The target was a glycosyl transferase 64 domain-containing protein from Bilateria.

Target sequence: MIACVYTSRVWRESRDQIVGFPGRFHAWDSTHQAWLYNSNYSCELSMVLTGAAFFHKYYGYLYSYVMPRAIRDLVDEYTNCEDIAMNFLVSHITRKPPIKVTSRWTFRCPGCPQALSHDESHFRERHKCINFFVRVYGYMPLVYTQFRADSVLFKTRLPHDKTKCFKFI

Starting minibinder sequence: GYTPEEEREIDEELEDDLEMIKMMIRRLRRGPMNPELKRRFLRELYRKRDEILEELRRRRARRAQ

The two are predicted to dock like this:
């Protein structure tokens, strides 16, 4: 409950950006000269999943009615990559990264979808999606960031094997 | 009909939408993108901008009567 309110409050201050959790990033594979989708823990992010994200309705409109059909057809065929496509669209228009929210309560938002991870079964598709979207756009629109919106009411102790990624805003 | 508060909320939403569309147009005009995709997005955004402007005009004219 508080996590949904907090995420919405963050979004109201940055309405042109996509705001959500969890974060993901893209990486360049110089051996194969291609982009890779990456869901490993990292201080870098360039995308947020859309299952628990806020973004302006006109990005939804542009996605649904204006984007080239080839993008939507690939998303529909794979039943995958809609979140990547939305992050491409928003970052393309804004030239800004997404805003990741870090809050203890993001796991307790009763009205937010609970993502069941099938990332391994879909990773090959996601790599293909990123590279296809780059072809359609003609460049890579995603933008990296290390900044997060942190709740002042939340502190989390990380496992020993994870790096802290705090930047004050 | 709508209450006065609901009418005000509708106007505020339309104005917020207009500002968002103006931002999108501004950034797309100046940004990198293949020319065909740029024209496709801009055409539709201009159409939506004009729809919102016309709706705001109609609503203001109705209140003036």
């Amino acid at each position: 409950m508080i996590a949904c309110v907090y995420t919405s409050r963050v979004w109201r201050e940055s309405r042109d950006q996509i705001v959500g959790f969890p974060g993901r990033f893209h990486a360049w594979d110089s051996t194969h000269q291609a982009w890779l989708y990456n869901s490993n823990y990292s201080c870098e992010l360039s995308m947020v999943l859309t299952g628990a994200a806020f973004f302006h309705k006109y990005y939804g409109y542009l996605y649904s009615y204006v984007m080239p059909r080839a993008i939507r057809d690939l998303v529909d065929e794979y039943t995958n990559c809609e979140d990547i496509a939305m992050n491409f669209l928003v970052s393309h228009i804004t030239r800004k990264p997404p805003i990741k929210v870090t809050s203890r309560w993001t796991f307790r938002c009763p009205g937010c979808p609970q993502a069941l991870s099938h990332d391994e079964s879909h990773f090959r598709e996601r790599h293909k999606c990123i590279n296809f979207f780059v072809r359609v756009y003609g460049y890579m629109p995603l933008v990296y960031t290390q900044f997060r919106a942190d709740s002042v009411l939340f502190k989390t102790r990380l496992p020993h094997d994870k790096t802290k990624c705090f930047k004050f805003i | 009909g709508y209450t006065p508060e609901e009418e005000r909320e509708i106007d505020e939403e339309l104005e917020d939408d207009l500002e968002m569309i103006k931002m999108m147009i501004r950034r797309l005009r100046r940004g990198p993108m293949n020319p065909e995709l740029k024209r496709r997005f801009l055409r539709e955004l201009y159409r939506k901008r004009d729809e919102i402007l016309e709706e705001l005009r109609r609503r203001r004219a109705r209140r003036a009567q």

All structures and binding outcomes described here were computed predictions, not measurements.

## Mutant 1: M33A

M33, in the loop between the binder's helices, rested against the target's H92 and Y137. The M33A variant was predicted to engage the target more strongly than the starting design did, and it became the running best.

Alanine only grazed target H92 and Y139, while binder F41 gained contact with H92. Removing the long side chain may have let helix 2 settle closer there, although binder R27 and R40 each gave up some contact.

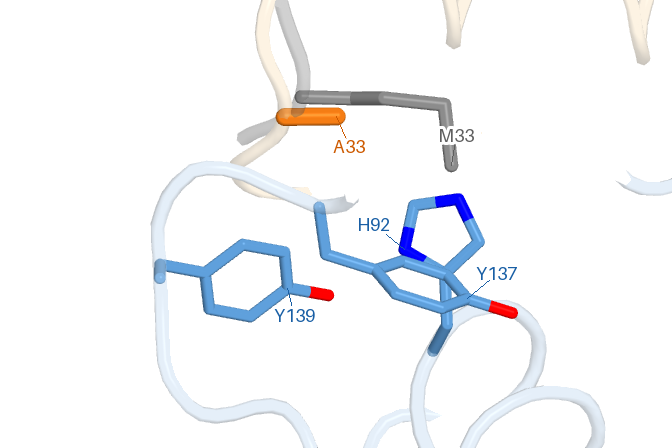
M33A is shown beside target H92, Y137 and Y139, with the old side chain gray, the new one orange and target residues blue. Dashes in these pictures mark polar contacts in a single prediction; the text goes by what most predictions agree on, which may be fewer bonds.

## Mutant 2: D17S+N34L+R40W+E44L

In helix 1, binder D17 formed a salt bridge with target K57 and touched Y58. Loop residue N34 hydrogen-bonded to the target backbone at Y137, as helix 2's R40 did at V66, and binder E44 bonded to target Y61. Next to the running best, this variant was predicted to bind far worse, and it was dropped.

The D17 salt bridge and the hydrogen bonds from positions 34 and 44 disappeared, though W40 kept its backbone bond. Losing these polar links together probably hurt, but their separate costs were unclear.

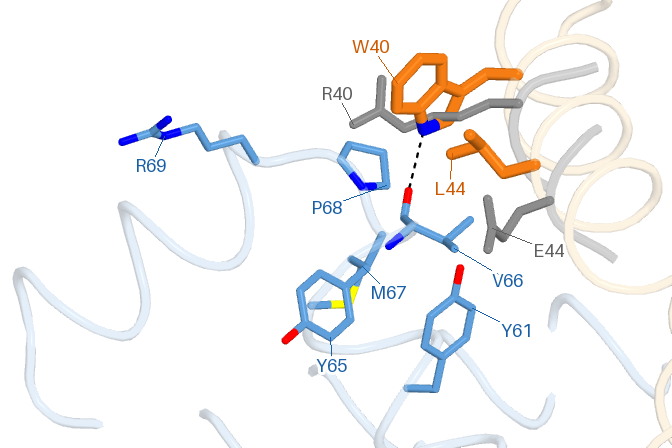
R40W and E44L are shown with target Y61, Y65, V66, M67, P68 and R69.

## Mutant 3: M20F

M20, on helix 1, lay against the target's R15, D16 and H56. M20F improved predicted binding and was carried forward with M33A.

Phenylalanine gave up target R15, kept D16 and H56, and reached Y58 and Y59. A flat, rigid ring likely suited this cluster of aromatic side chains better than flexible methionine did.

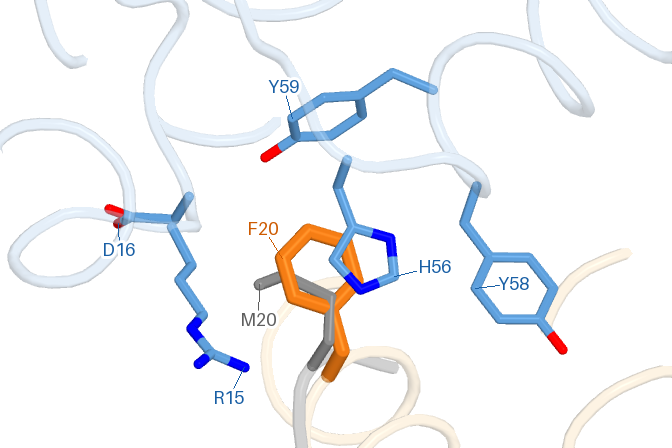
M20F is shown with target R15, D16, H56, Y58 and Y59.

## Mutant 4: E44R

E44, on helix 2, hydrogen-bonded to target Y61 and leaned on both Y61 and V66. In simulations of the complex, the E44R variant bound about as favorably as the running best, which stayed in place.

Arginine kept the Y61 bond and added one to the target backbone at Y65, while binder R47 lost its own bond to Y61. Tolerance of the charge reversal suggested that hydrogen bonding mattered more here than the sign of the charge.

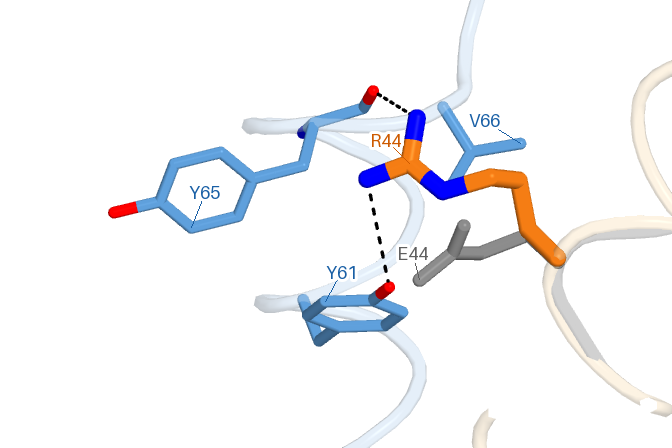
E44R is shown with target Y61, Y65 and V66.

## Mutant 5: F41L

F41, on helix 2, sat in a largely hydrophobic patch formed by target L62, V66, M67, L89 and H92. Relative to the running best, F41L gave a roughly equivalent binder in the predictions and was not adopted.

Leucine retained only L62, but binder L37 and R40 picked up contact with target M67. These neighbors may have compensated for the smaller side chain.

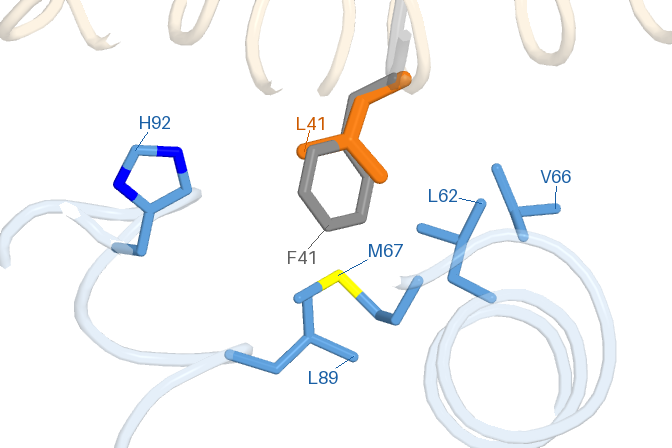
F41L is shown with target L62, V66, M67, L89 and H92.

## Mutant 6: D17E+P32F+R40M+I52M

Binder D17 paired with target K57, and loop residue P32 lay on target R95 and Y139. On helix 2, R40 contacted target V66 and P68, while I52 skimmed target Y58. The variant was predicted to engage the target far less strongly than the running best did and was set aside.

No reliable binding geometry emerged, so contacts could not explain the result. Replacing proline might have loosened the loop, but that mutation was never tested alone.

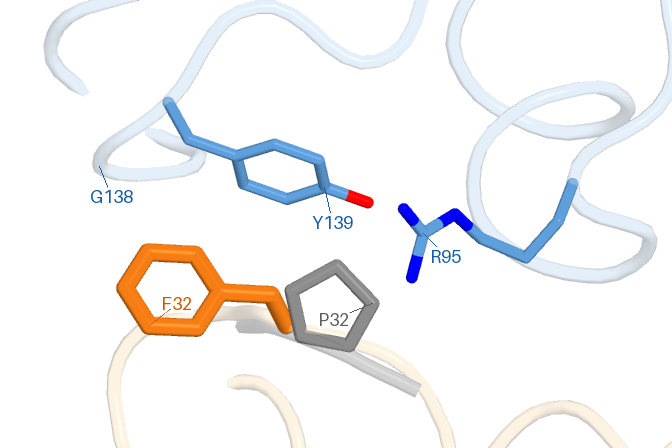
P32F is shown with target R95, G138 and Y139.

## Mutant 7: F20Y+M23D+F41W+K48R

Binder F20 met target D16, H56, Y58 and Y59, and binder M23 lightly brushed the same D16 and Y59. On helix 2, F41 occupied the hydrophobic patch and K48 touched target Y61. Next to the running best, this variant was expected to bind far worse, and it was not kept.

The binder could not be placed with confidence. An aspartate near target D16 could have caused repulsion, and tryptophan could have crowded the patch, but both explanations remained conjecture.

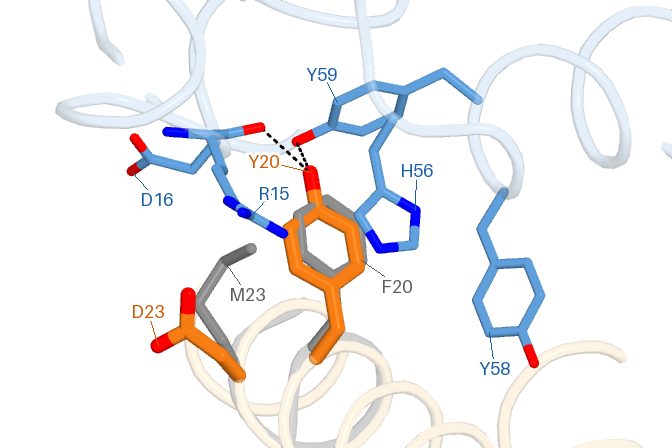
F20Y and M23D are shown with target R15, D16, H56, Y58 and Y59.

## Mutant 8: R27I

R27, on helix 1, formed a salt bridge with target D16 and touched T94, close to the target's positively charged K96. R27I greatly weakened predicted binding, so arginine stayed.

Isoleucine lay against target T94 and R95 but offered no polar group, and binder M24 and L45 lost contact with target Y59 and L62, respectively. Arginine's polar interactions apparently outweighed any repulsion from K96.

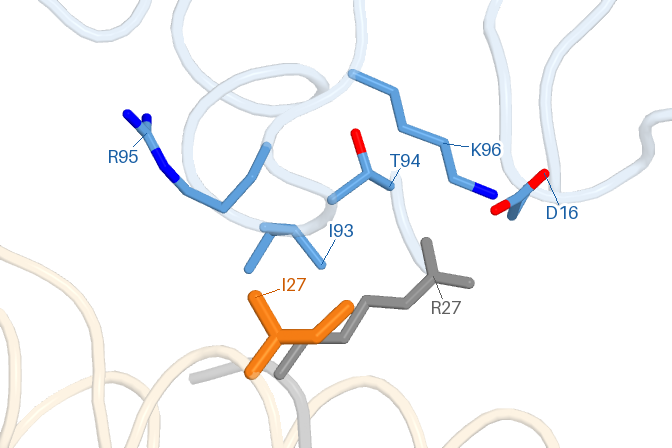
R27I is shown with target D16, I93, T94, R95 and K96.

## Mutant 9: M24D+F41P+K48R+I52L

M24, on helix 1, nestled among target Y58, Y59 and I93. Binder F41 covered the hydrophobic patch, K48 met target Y61, and I52 just reached target Y58. In simulations, this variant bound far less favorably than the running best and was discarded.

The modelled arrangement was too uncertain to assign contacts. Plausible causes included placing a charge in a nonpolar site at position 24 and disrupting helix 2 with proline, though neither was isolated.

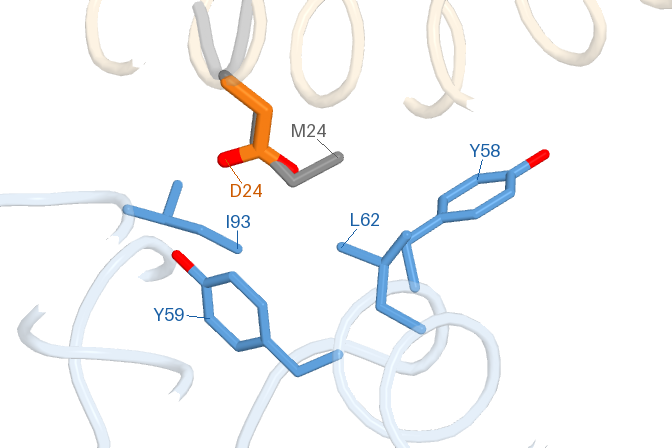
M24D is shown with target Y58, Y59, L62 and I93, with the variant laid onto the earlier design's pose.

## Mutant 10: M24F

This mutant changed only binder M24, the methionine among target Y58, Y59 and I93. Relative to the running best, M24F made the design a much poorer predicted binder, and methionine was retained.

The ring kept those contacts and added target L62. However, binder F20 shifted from target Y58 and Y59 toward R15, and binder F41 lost target H92. The bulkier, stiffer side chain probably displaced its neighbors, which would explain why a local gain came with an overall loss.

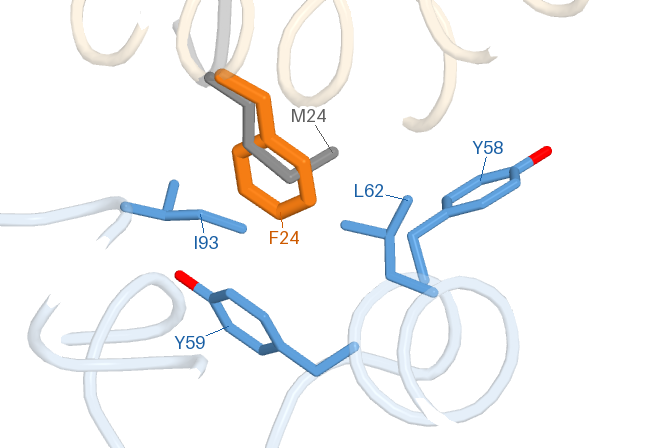
M24F is shown with target Y58, Y59, L62 and I93.

## Mutant 11: F20K

The ring of binder F20 rested on target D16, H56, Y58 and Y59. The F20K variant was computed to engage the target far less strongly than the running best did and was rejected.

Lysine might in principle have paired with target D16, but no dependable pose was found. Since methionine and phenylalanine were both accommodated, the site seemed to need nonpolar surface more than a complementary charge.

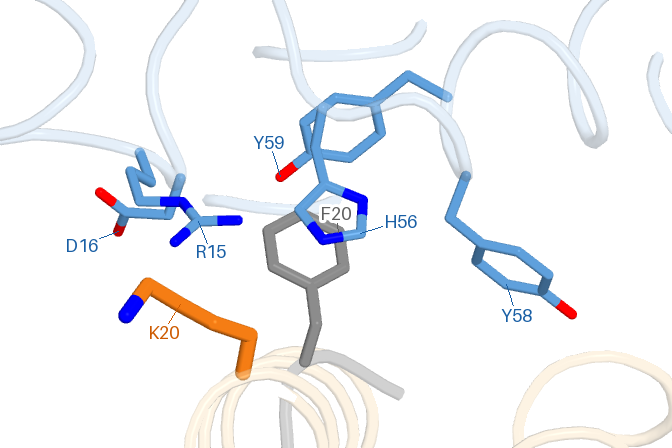
F20K is shown with target R15, D16, H56, Y58 and Y59.

## Mutant 12: R27L

Leucine replaced binder R27, which paired with target D16 and lay against T94. Next to the running best, the R27L variant was predicted to bind far worse, and it went no further.

Leucine preserved the T94 contact but lost the salt bridge. It generally suits helices better than isoleucine, so the similar outcomes pointed toward the loss of arginine's long, polar side chain rather than strain in the helix.

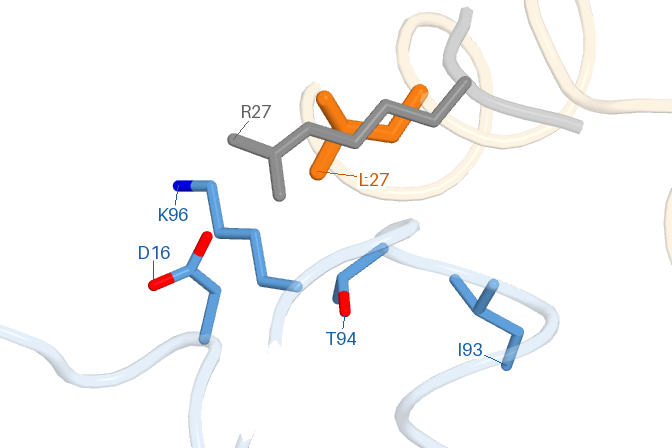
R27L is shown with target D16, I93, T94 and K96.

## Mutant 13: R40I

R40, on helix 2, hydrogen-bonded to the backbone of target V66 and lay across V66 and P68. R40I had essentially no effect on predicted binding, and the running best was unchanged.

Isoleucine made only glancing contact with V66, while binder M23 and N34 gained packing against target D16 and Y137, respectively. Either the arginine's hydrogen bond contributed little, or these gains offset its loss.

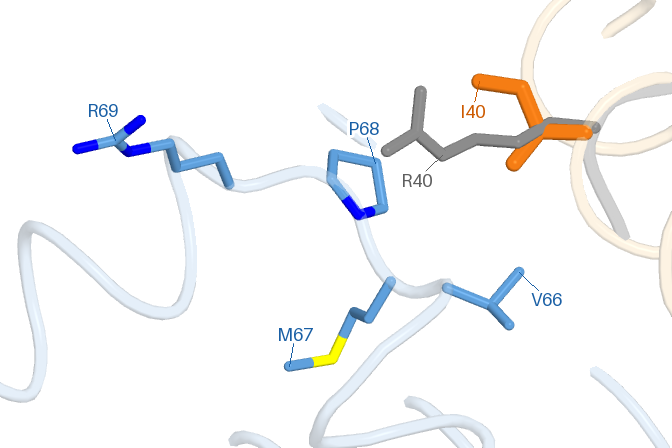
R40I is shown with target V66, M67, P68 and R69.

## Mutant 14: E44L

Binder E44, which hydrogen-bonded to target Y61 and touched V66, was changed to leucine on its own. In simulations of the complex, the E44L variant bound far less favorably than the running best and was not retained.

Leucine still touched V66, but neither it nor binder R47 bonded to target Y61. Together with E44R, this suggested that Y61 needed a hydrogen-bonding partner. The same mutation may have contributed to the outcome of mutant 2.

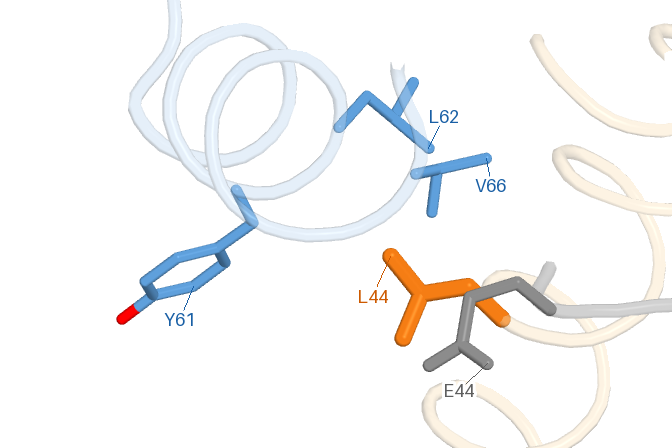
E44L is shown with target Y61, L62 and V66.

## Mutant 15: M23W+L37V+F41Y+E44G

On helix 1, M23 only skimmed target D16 and Y59. On helix 2, L37 lay against target P68 and Y137, F41 filled the hydrophobic patch, and E44 bonded to target Y61. Relative to the running best, these mutations made the design a better predicted binder, and all four were carried forward.

W23 settled against target D16 and T94, and V37 added target V136. Y41 kept the phenylalanine's contacts, reached target P68 and Y137, and hydrogen-bonded to Y137. G44 bonded to target Y61 through its backbone, so that tyrosine still had a partner.

Elsewhere, binder R27 traded its salt bridge for a hydrogen bond to the target backbone at T94. Target Y58 lost contact with binder F20 and M24 but gained a hydrogen bond with binder D17. The added aromatic contacts may have driven the improvement, but no single mutation could be credited.

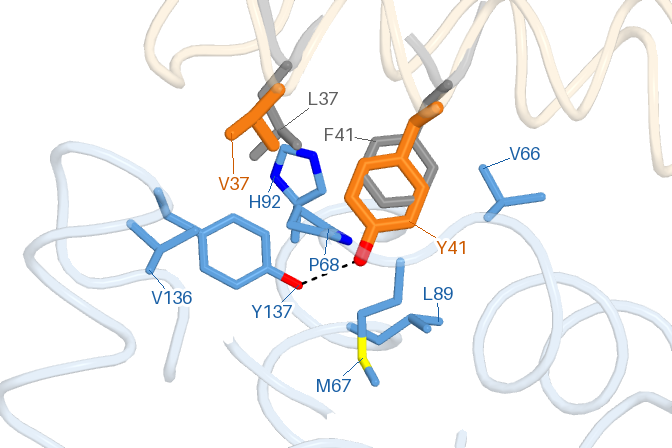
F41Y and L37V are shown with target V66, M67, P68, L89, H92, V136 and Y137.

## Mutant 16: W23L+N34D+R40E+G44E

Binder W23 lay on target D16 and T94. N34 bonded to the target backbone at V136 and Y137, as binder R40 did at V66, and G44 bonded to target Y61. This variant was predicted to engage the target far less strongly than the running best did and was abandoned.

L23 made no lasting contact, D34 kept only the Y137 bond, and E40 scarcely reached V66. The restored E44 hydrogen-bonded to target Y58 instead of Y61, and binder D17 lost its hold on target K57 and Y58. These scattered losses probably added up, despite the return of binder R27's salt bridge.

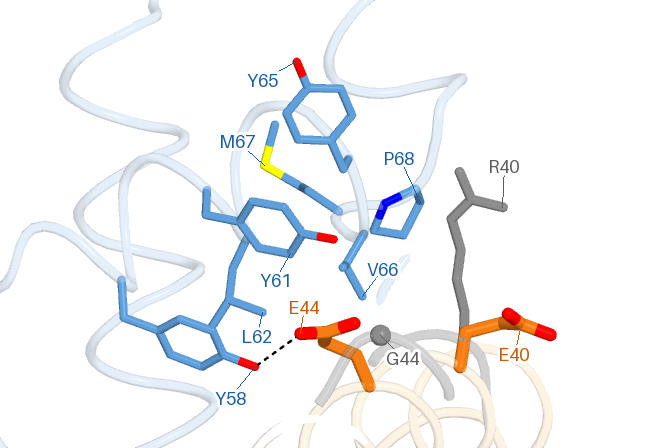
G44E and R40E are shown with target Y58, Y61, L62, Y65, V66, M67 and P68.

## Mutant 17: N34K

N34, in the binder's loop, hydrogen-bonded to the target backbone at V136 and Y137. Next to the running best, the N34K variant was predicted to bind about equally well, and asparagine was kept.

Lysine bonded to the backbone of target R135 instead of V136 and lay along Y137 and G138. The backbone-to-backbone bond with Y137, which needs no particular side chain, survived and may have helped make the exchange neutral.

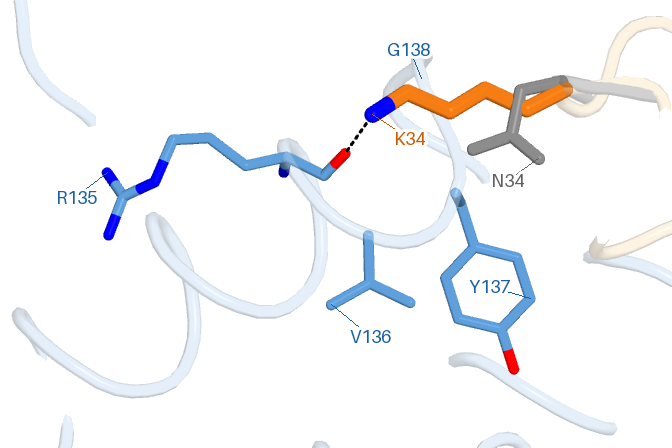
N34K is shown with target R135, V136, Y137 and G138.

## The final design and what the predictions favored

The overall best was mutant 15, which carried M20F+M23W+M33A+L37V+F41Y+E44G and was predicted to bind far better than the starting design.

Final sequence: GYTPEEEREIDEELEDDLEFIKWMIRRLRRGPANPEVKRRYLRGLYRKRDEILEELRRRRARRAQ

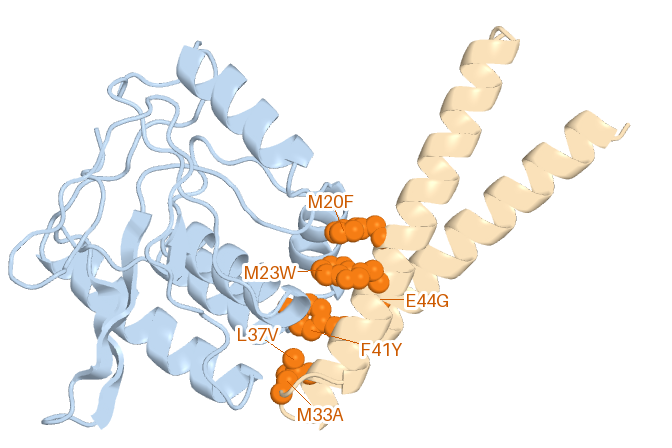
The whole final complex is shown with the target pale blue, the binder pale orange and the side chains that differ from the start as orange spheres.

On the binder's helix 1, the predictions favored phenylalanine at position 20, beside target H56 and Y59, and flexible methionine at 24, against target Y59 and I93. They favored arginine at 27, where it could reach either target D16 or the T94 backbone. Binder E13 and D17 paired with target K57, and W23 covered target D16 and T94, although none of these positions was tested alone.

In the loop, the predictions preferred small alanine to methionine at 33 and accepted asparagine or lysine at 34. On helix 2, position 41 suited a largely hydrophobic side chain facing the patch around target L62. Leucine matched phenylalanine there, and tyrosine accompanied V37 in the best combination. Position 44 fared best when it hydrogen-bonded to target Y61, through either side chain or backbone, whereas position 40 tolerated isoleucine in place of arginine.

The clearest changes to avoid were lysine at 20, phenylalanine at 24, aliphatic residues at 27 and leucine at 44. Aspartate at 23 or 24, proline at 41 and replacement of P32 were suspect only from combined mutants. Overall, the predictions favored nonpolar packing that left room for neighboring side chains, with polar links to the target preserved at positions 27 and 44.